Designing a nanobody against ribosomal protein bS6

The target is small ribosomal subunit protein bS6 from Nitrospirales, possibly just one domain of it: MNQEEIRMYELVVILRHSLGDPEIQQFIDDYTVRIEQSGSIVIKVDNWGKRKLAYEIKGERKGTYLCFNFQGKGAVIQPLENANRINDVILKSMIIRVEKIASDTVAGNEVEERESAVV

The starting binder is a nanobody, numbered sequentially along its chain rather than by an antibody scheme: DVQLVESGGGLVQAGGSLRLSCAASGFTISDAYMYWGRQAPGKGREWVSGISPGDGKPAYASSVKGRFTISRDNAKNTLYLQMNNLKPEDTALYYCVKRDEIYSDDGSTYRLIYYWGQGTQVTVSS

The two are predicted to dock like this:
Amino acid sequence: MNQEEIRMYELVVILRHSLGDPEIQQFIDDYTVRIEQSGSIVIKVDNWGKRKLAYEIKGERKGTYLCFNFQGKGAVIQPLENANRINDVILKSMIIRVEKIASDTVAGNEVEERESAVV
Amino acid sequence: DVQLVESGGGLVQAGGSLRLSCAASGFTISDAYMYWGRQAPGKGREWVSGISPGDGKPAYASSVKGRFTISRDNAKNTLYLQMNNLKPEDTALYYCVKRDEIYSDDGSTYRLIYYWGQGTQVTVSS
């Protein structure tokens, strides 16, 4: 397991339906700092909006979907997952490794900048 | 043009103190989320301390809390890190970071851009 290599990750977080827009924004701000505190950087955050869940989670059948794209070492993943598991406003979360960020179709200079930053 | 220039590093004995400065230009420092990071030889980047835009609320990594103090001087557009009771494990290249956010028109997506200074070396001898 290459825990020391810098990788791209995608975190999908489903928040309780009861959170309004100000609480969702506060969550985004706080979670961005949490990722940064792990030594990582956040590339992009998407709010995909409220959606029906495939099954009931913690008494909820809808939730707000957020997607964080971040860059960091693999060692940061388990602490984030552990913290998510005990966070009362998070219904579910999933972190996957991606080969390139969602903007890997951007001009080659952005790709080169990421490769240079790794070097 | 955003520029961040760190200074104040050096060689110091364990238990000593240093004050780092980050002179900022091209933006108003109180409008941005700013933080200090460090990188020890052969190690990854470590977040050390951050300061919120506006109200200037500080935050600290557990490894430095009680020993380090982040502050800013808005008149001089300068970020500071006061480091007391330094330990050999504090040895690192220290750098300041400005984080920007660019939102889409409807606010549903935003991208984050990080600006780093070149850093200032802090070496703590035992």

Every structure and binding outcome here is a computational prediction, and none comes from an assay.

1. Would you keep the R99K variant or drop it? Drop it; predicted binding suffers badly. In the parent sequence, Arg99 of the binder's CDR3 loop rests against the target's helical Glu36 and forms a salt bridge with it. With lysine there, no reliable bound arrangement emerges. The positive charge is preserved, so the site probably needs something more particular to arginine, such as its reach or its flat guanidinium group, which can offer a carboxylate two hydrogen bonds at once.

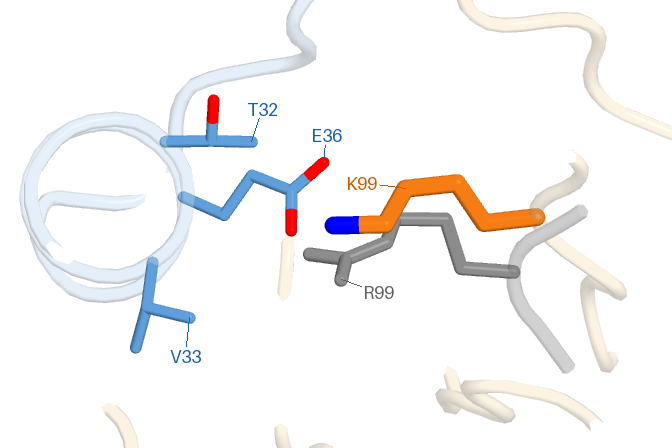
R99K near the target's Thr32, Val33 and Glu36, with the old side chain in gray, the new one in orange and target residues in blue. Throughout, dashed lines are the polar contacts of just the one model drawn; the text follows the consensus of the predictions, so the two can differ.

2. Is it correct to say that R99E+T109L outperforms the parent sequence? Incorrect; it is predicted to underperform by a wide margin. Again the complex cannot be modelled with confidence. Glutamate at binder position 99 would face the target's Glu36 with a like charge. Further along CDR3, Thr109 had packed against the target's Lys44 and hydrogen-bonded to Asp46, a bond that leucine's side chain cannot make. Step 1 makes the loss of arginine a likely culprit, but this step cannot separate the edits.

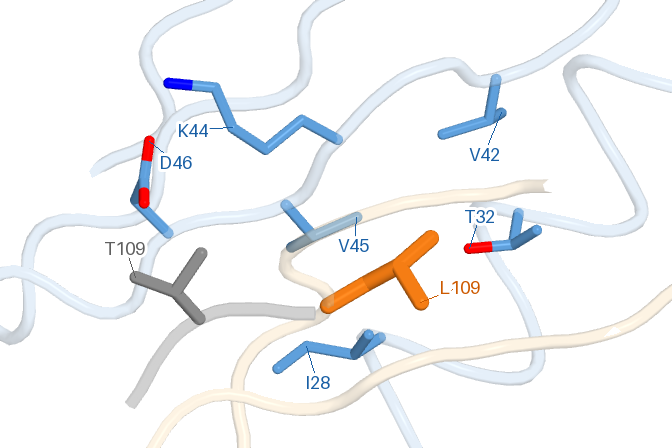
T109L, with the variant laid onto the earlier design's pose, near the target's Lys44, Val45 and Asp46.

3. What happens to binding when the binder carries Y114H? It probably deteriorates, according to the prediction. Tyr114 in CDR3 spans two parts of the target, hydrogen-bonding to Glu36 on the helix and to the backbone of Val42 on the strand, while packing against Glu36 and Ile41. Histidine retains only the bond to Val42. The binder also shifts, and its Tyr110 loses a hydrogen bond to the target's Thr32. In this setting, the smaller ring seems too short to serve both helix and strand.

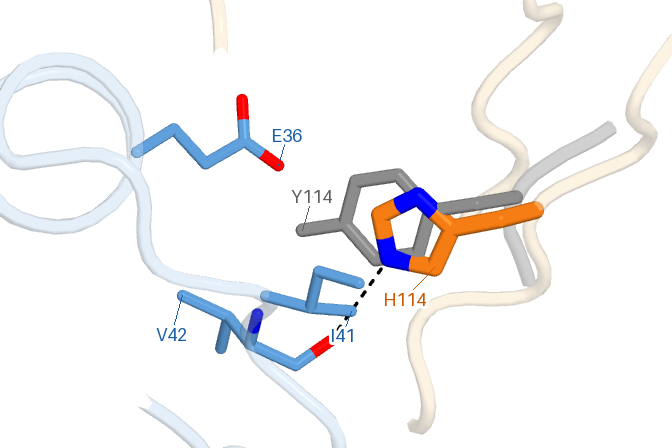
Y114H beside the target's Glu36, Ile41 and Val42.

4. Is the E101R variant predicted to bind the target more strongly? Yes, it appears to bind more strongly. Glu101 in CDR3 sat close to Asp29 on the target's helix, putting two negative charges together. Arginine turns that repulsion into a salt bridge, which is the likeliest source of the gain. As the pose adjusts, the binder's Trp47, Thr109 and Leu112 pick up packing against the target's Val33, Asp46 and Lys44 respectively, although Tyr110 gives up its bond to Thr32. E101R becomes part of the parent sequence.

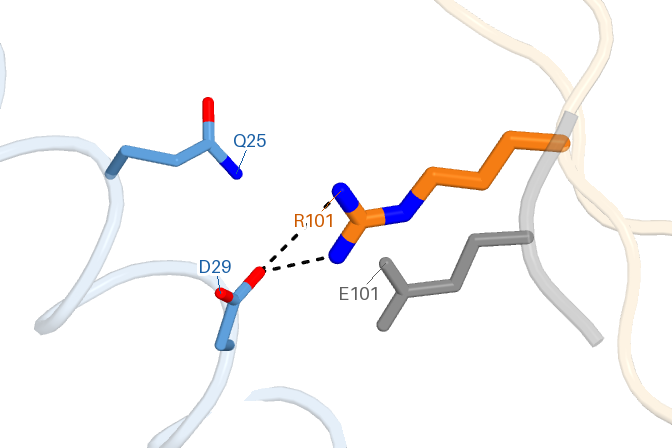
E101R with the target's Gln25 and Asp29.

5. Does Y114H leave the binder better or worse off now that the parent sequence carries Arg101? Worse, in the prediction. As before, histidine holds on to the target's Val42 backbone but loses tyrosine's contacts with Glu36 and Ile41. The binder settles differently, so that its Tyr33 hydrogen-bonds to Glu36 and its framework Trp47 packs against the target's Gly39 and forms a backbone bond with it. Both residues leave the target's Val33, however, and Arg99 no longer packs against Glu36. The new contacts apparently do not repay those losses.

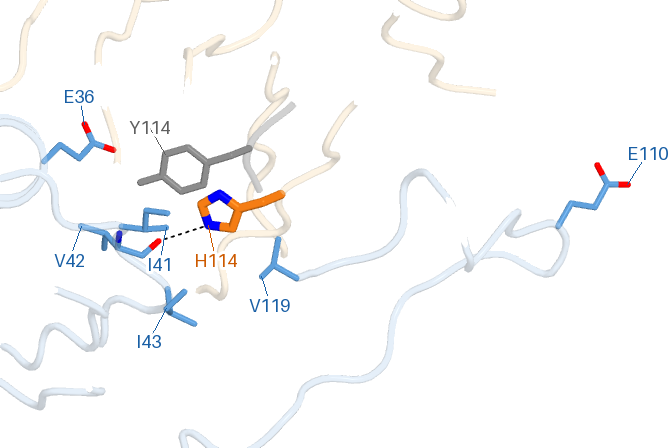
Y114H in the Arg101 background, near the target's Glu36, Ile41, Val42 and Ile43.

6. After R111T, does the binder attach to the target better than before? No, it is expected to attach about as before. Arg111 in CDR3 lay against the target's Lys44 and formed a salt bridge with Glu110 in the target's C-terminal tail. Threonine only grazes the target's Ile43, Lys44 and Asn109. Perhaps the bridge to the tail is worth little, or perhaps losing it is offset by removing a positive charge from beside Lys44. The parent sequence keeps Arg111.

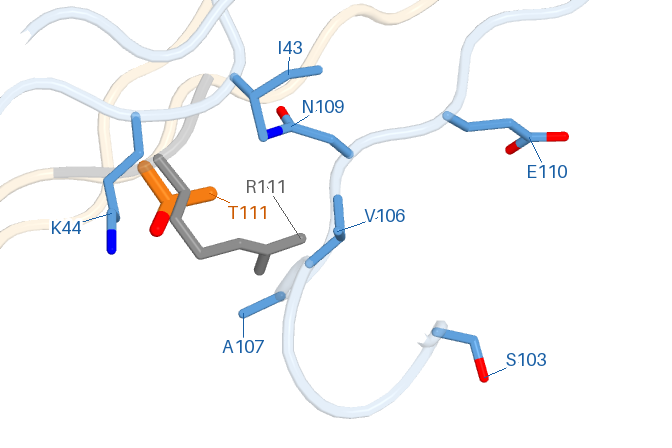
R111T near the target's Ile43, Lys44, Asn109 and Glu110.

7. Would you keep Y114Q or drop it? Drop it; computed binding falls sharply. Like histidine, glutamine preserves the hydrogen bond to the target's Val42 backbone and loses the contacts with Glu36 and Ile41. The binder again moves toward the target's Gly39 and away from Val33. These changes resemble step 5, so the contacts alone do not explain the steeper decline. One possibility is that a flexible side chain fills this space less well than a rigid ring.

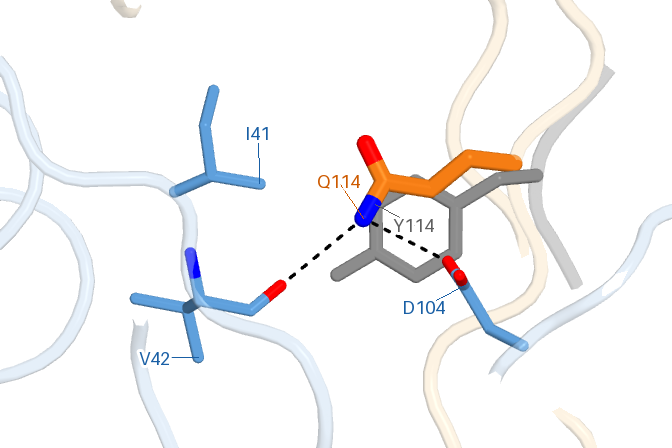
Y114Q, with the old binder laid onto the new pose, near the target's Ile41, Val42 and Asp104.

8. Is it correct to say that I113K+Y114H outperforms the parent sequence? Incorrect; it underperforms in the prediction. Ile113 in CDR3 had packed against the target's Glu110. Lysine might seem a natural partner for that acid, yet it makes no lasting contact with the target. His114 shows the same losses and the same rearrangement as in step 5. Since Y114H alone was already a setback in this parent sequence, we can say only that Lys113 does not rescue it.

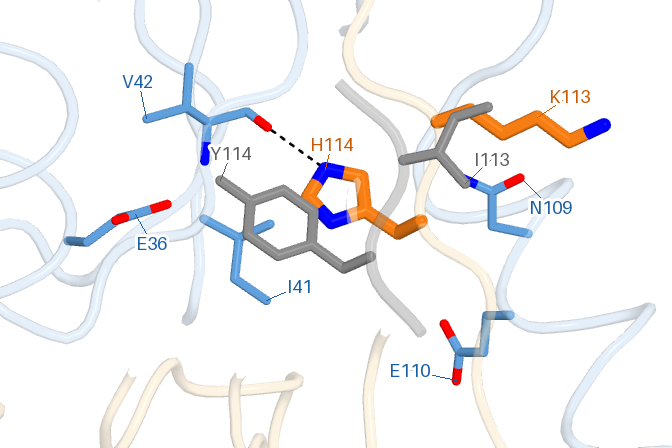
I113K+Y114H near the target's Glu36, Ile41, Val42, Asn109 and Glu110.

9. What happens to binding when the binder carries L112Y? Modelled binding probably stays level. Leu112 in CDR3 pairs its backbone with the target's Ile43 and packs against Val42 and Lys44. Tyrosine maintains the pairing and the Val42 contact, trades Lys44 for Val45, and reaches the helix to pack against Thr32 and hydrogen-bond with it. The binder's Tyr110 gains a bond to the target's Gln25, while its Trp116 and Gly117 lose touch with the target's Arg114. Gains and losses may simply cancel, and Leu112 stays for now.

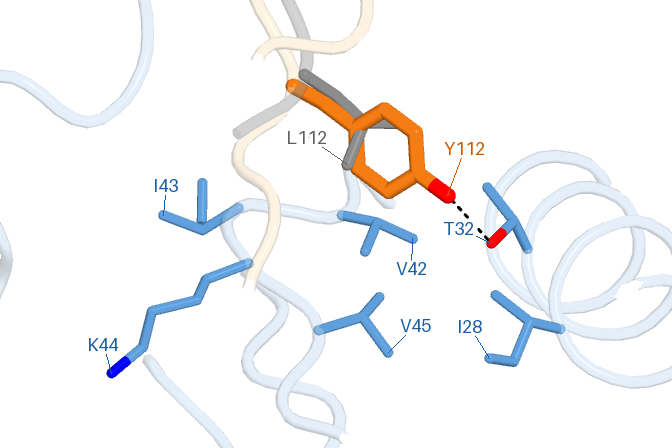
L112Y among the target's Thr32, Val42, Ile43, Lys44 and Val45.

10. Is the S108G variant predicted to bind more strongly? No, it appears to bind far more weakly. Ser108 makes a backbone hydrogen bond with the target's Asn47, at one end of the stretch where CDR3 runs alongside the target's strand. Glycine merely brushes Asn47 and Gly49, and the binder's contacts with the target's Arg114 also disappear. Glycine has the backbone atoms needed for the bond, so its extra flexibility is the more plausible problem. A side chain can matter by steadying the backbone that does the binding.

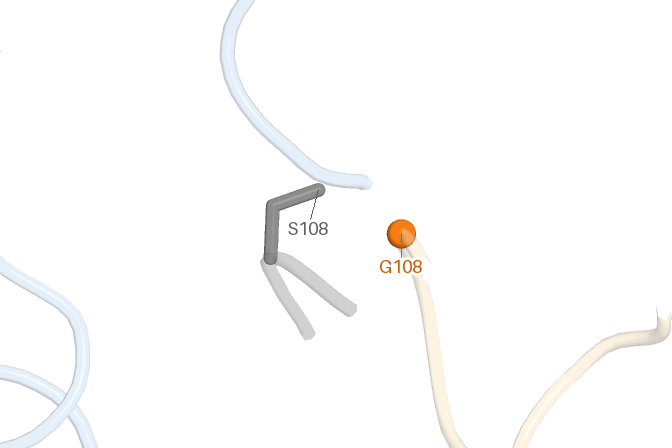
S108G, with the old binder laid onto the new pose and no target residue close enough to be drawn.

11. Does Y33P leave the binder better or worse off than the parent sequence? Worse, by the prediction. The binder's Tyr33, in CDR1, packs against the target's Val33, whereas proline finds no stable contact. The pose moves, Trp47 also comes off Val33, and the contacts with the target's Arg114 are lost. Proline removes the aromatic surface and a backbone hydrogen bond donor while constraining the chain, and any of these could contribute.

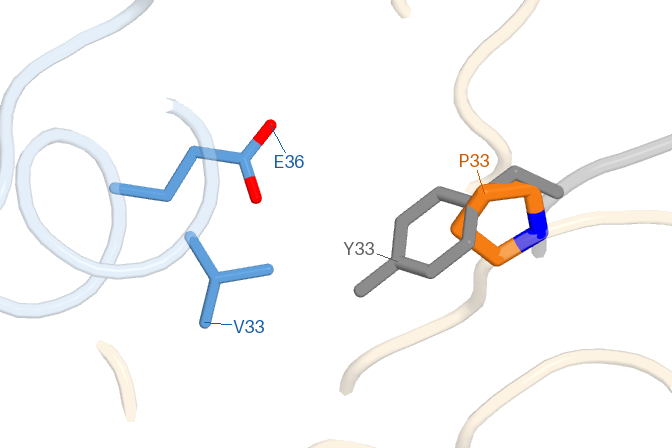
Y33P near the target's Val33 and Glu36.

12. After D31E, does the binder attach better than before? No, its predicted attachment is about the same. Neither aspartate nor glutamate at this CDR1 position makes a sustained contact with the target. Lengthening the side chain by one carbon while keeping its charge appears to matter little away from the interface, and the edit is not carried forward.

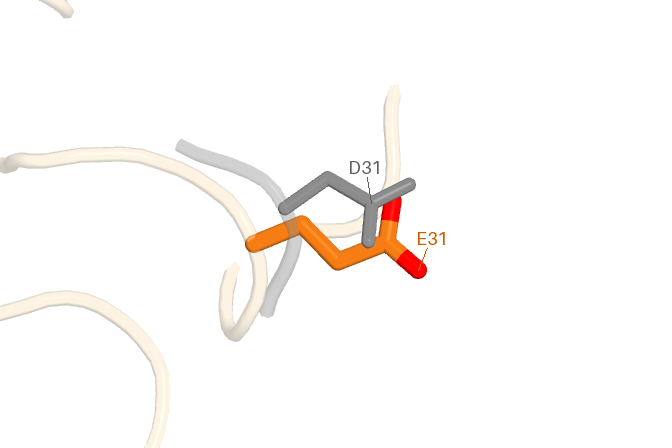
D31E, with no target residue close enough to be drawn.

13. Would you keep the Y110L variant or drop it? Keep it; predicted binding improves. The binder's Tyr110, in CDR3, packed against the target's Ile28 and Val45 and paired its backbone with Val45. Leucine lets go of Ile28 but preserves both interactions with Val45. In the shifted pose, the binder's Tyr103 gains a hydrogen bond to the target's Gln25, while packing against the target's Val33 is lost, as is Thr109's packing on Lys44. The contacts give no clear explanation, though a smaller hydrophobic side chain may let the loop seat more comfortably. The parent sequence now carries E101R+Y110L.

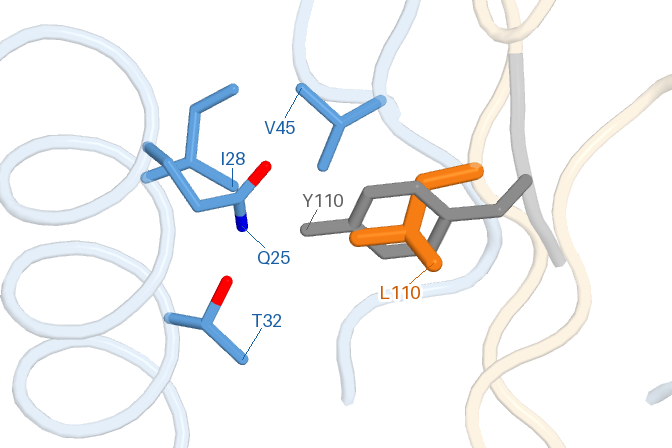
Y110L among the target's Gln25, Ile28, Thr32 and Val45.

14. Is it correct to say that L112Y+Y114H outperforms the parent sequence? Correct; it is predicted to bind better, and both edits are carried forward. Tyr112 retains leucine's packing against the target's Thr32 and Val42 and its backbone pairing with Ile43, then adds a hydrogen bond to Thr32 and packing against Ile43. His114 gives up the target's Glu36 but keeps the Val42 bond and, this time, the packing against Ile41. The binder's Tyr33 bonds to Glu36 and Trp47 engages Gly39, while Leu110 stops packing against Val45. Those Tyr33 and Trp47 contacts also appeared in steps 5 and 8, so they cannot be the whole explanation. Earlier, L112Y alone was neutral and Y114H alone was harmful. A larger ring at 112 may complement a smaller one at 114, but Leu110 is also new since those steps, so neither edit can take the credit alone.

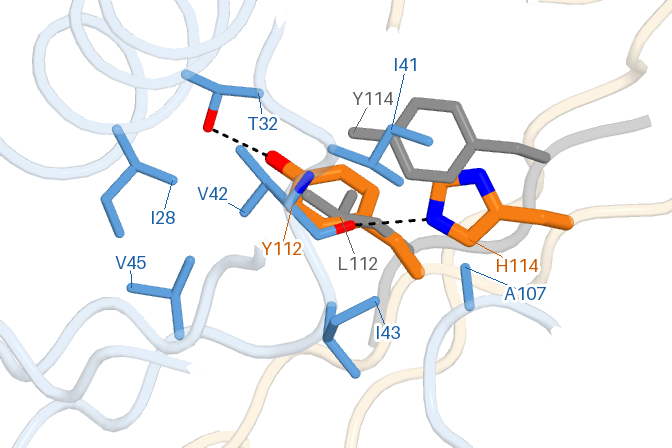
L112Y+Y114H beside the target's Thr32, Ile41, Val42 and Ile43.

15. What happens to binding when the binder carries Y103D? The prediction is that it deteriorates. Tyr103 in CDR3 hydrogen-bonds to Gln25 on the target's helix, and the much shorter aspartate makes no persistent contact. The binder's Arg101 picks up a bond to Gln25, apparently without making up the difference. Tyrosine's reach probably matters, and an added negative charge may also be unwelcome near a helix that carries Asp29.

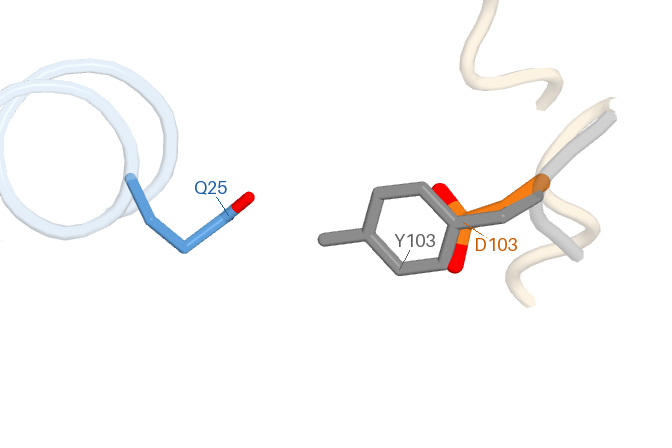
Y103D near the target's Gln25.

16. Is Y103F+Y112M predicted to bind more strongly? No, it appears to bind much more weakly. Phe103 has tyrosine's ring without its hydroxyl, and only skims the target's Gln25. Met112 preserves the packing against the target's Val42 and Ile43 and the backbone pairing, but loses all contact with Thr32. The binder's Tyr115 gains packing against the target's Gly108. Each edit removes a hydrogen bond to the helix, which suggests that hydrophobic bulk is not enough here, although their separate costs are unknown.

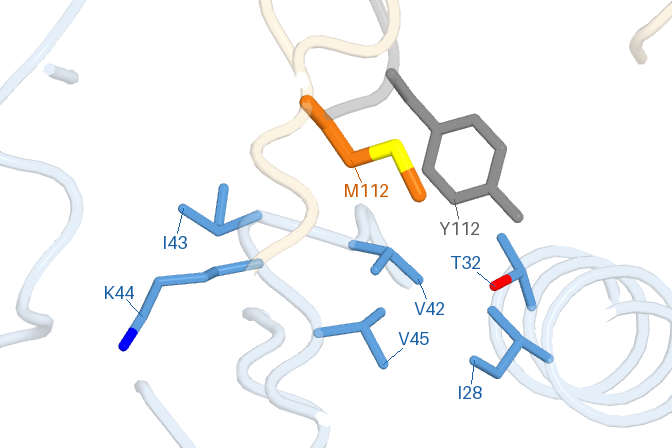
Y112M among the target's Thr32, Val42 and Ile43.

17. Does L110V+Y112H leave the binder better or worse off? Worse, as modelled. Val110 keeps the backbone bond to the target's Val45 and restores packing against it. His112 stays on the target's strand, holding Val42 and Ile43 and adding a hydrogen bond to the Val42 backbone, but it no longer reaches Thr32. The pose shifts, and the binder's Tyr103 loses its bond to Gln25. As in step 16, the decline accompanies the loss of both links to the helix, though the two edits cannot be judged separately.

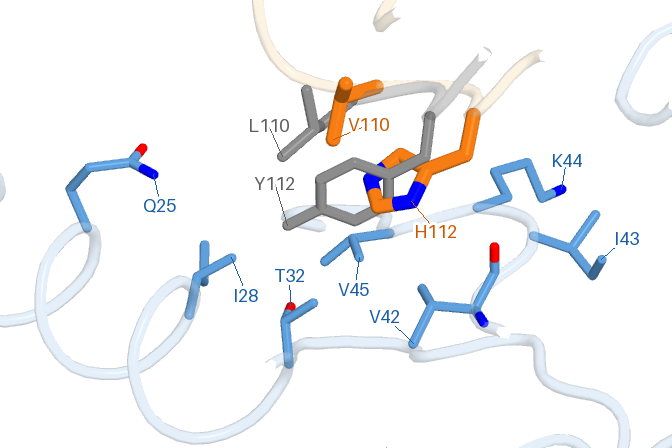
L110V+Y112H near the target's Gln25, Thr32, Val42, Ile43 and Val45.

The best design overall comes from step 14 and carries E101R+Y110L+L112Y+Y114H. It is predicted to bind far better than the starting nanobody, with a confidently modelled interface.

Its sequence is: DVQLVESGGGLVQAGGSLRLSCAASGFTISDAYMYWGRQAPGKGREWVSGISPGDGKPAYASSVKGRFTISRDNAKNTLYLQMNNLKPEDTALYYCVKRDRIYSDDGSTLRYIHYWGQGTQVTVSS

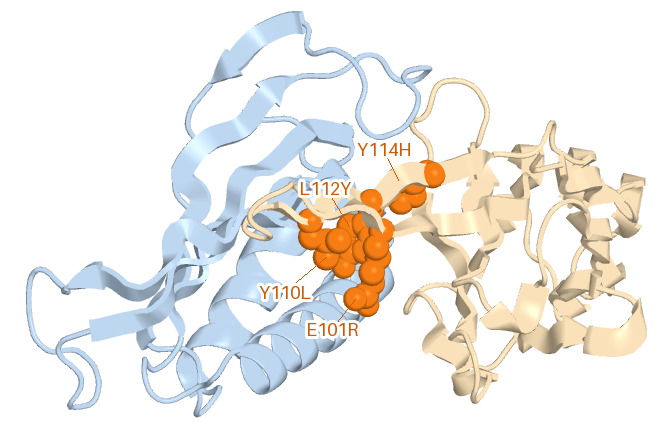
The whole final complex, with the target in pale blue, the binder in pale orange and the side chains that differ from the start as orange spheres.

So what does this target want from a binder? The predictions favor a CDR3 that lies along the target's strand while reaching across to its helix. Binder positions 108, 110 and 112 pair their backbones with the target's Asn47, Val45 and Ile43, and Thr109 bonds to Asp46. On the helix, the predictions favor arginines at binder positions 99 and 101 for the acidic Glu36 and Asp29, and tyrosines at 103 and 112 whose hydroxyls reach Gln25 and Thr32. The binder's Tyr33 also bonds to Glu36, while its framework Trp47 and Trp116 pack around the target's Gln37 and Ile41 respectively.

Binder positions 110, 112 and 114 are best chosen together. Leucine is favored over tyrosine at 110, and 114 prefers a ring that can bond to the target's Val42 backbone, with histidine paying off only alongside Leu110 and Tyr112. Positions 31 and 111 tolerate the edits tried. The predictions argue against replacing Arg99, even with lysine, and against acids at 101 or 103, glycine at 108, proline at 33, glutamine at 114, and combinations that give up the hydrogen bonds to the target's Gln25 and Thr32.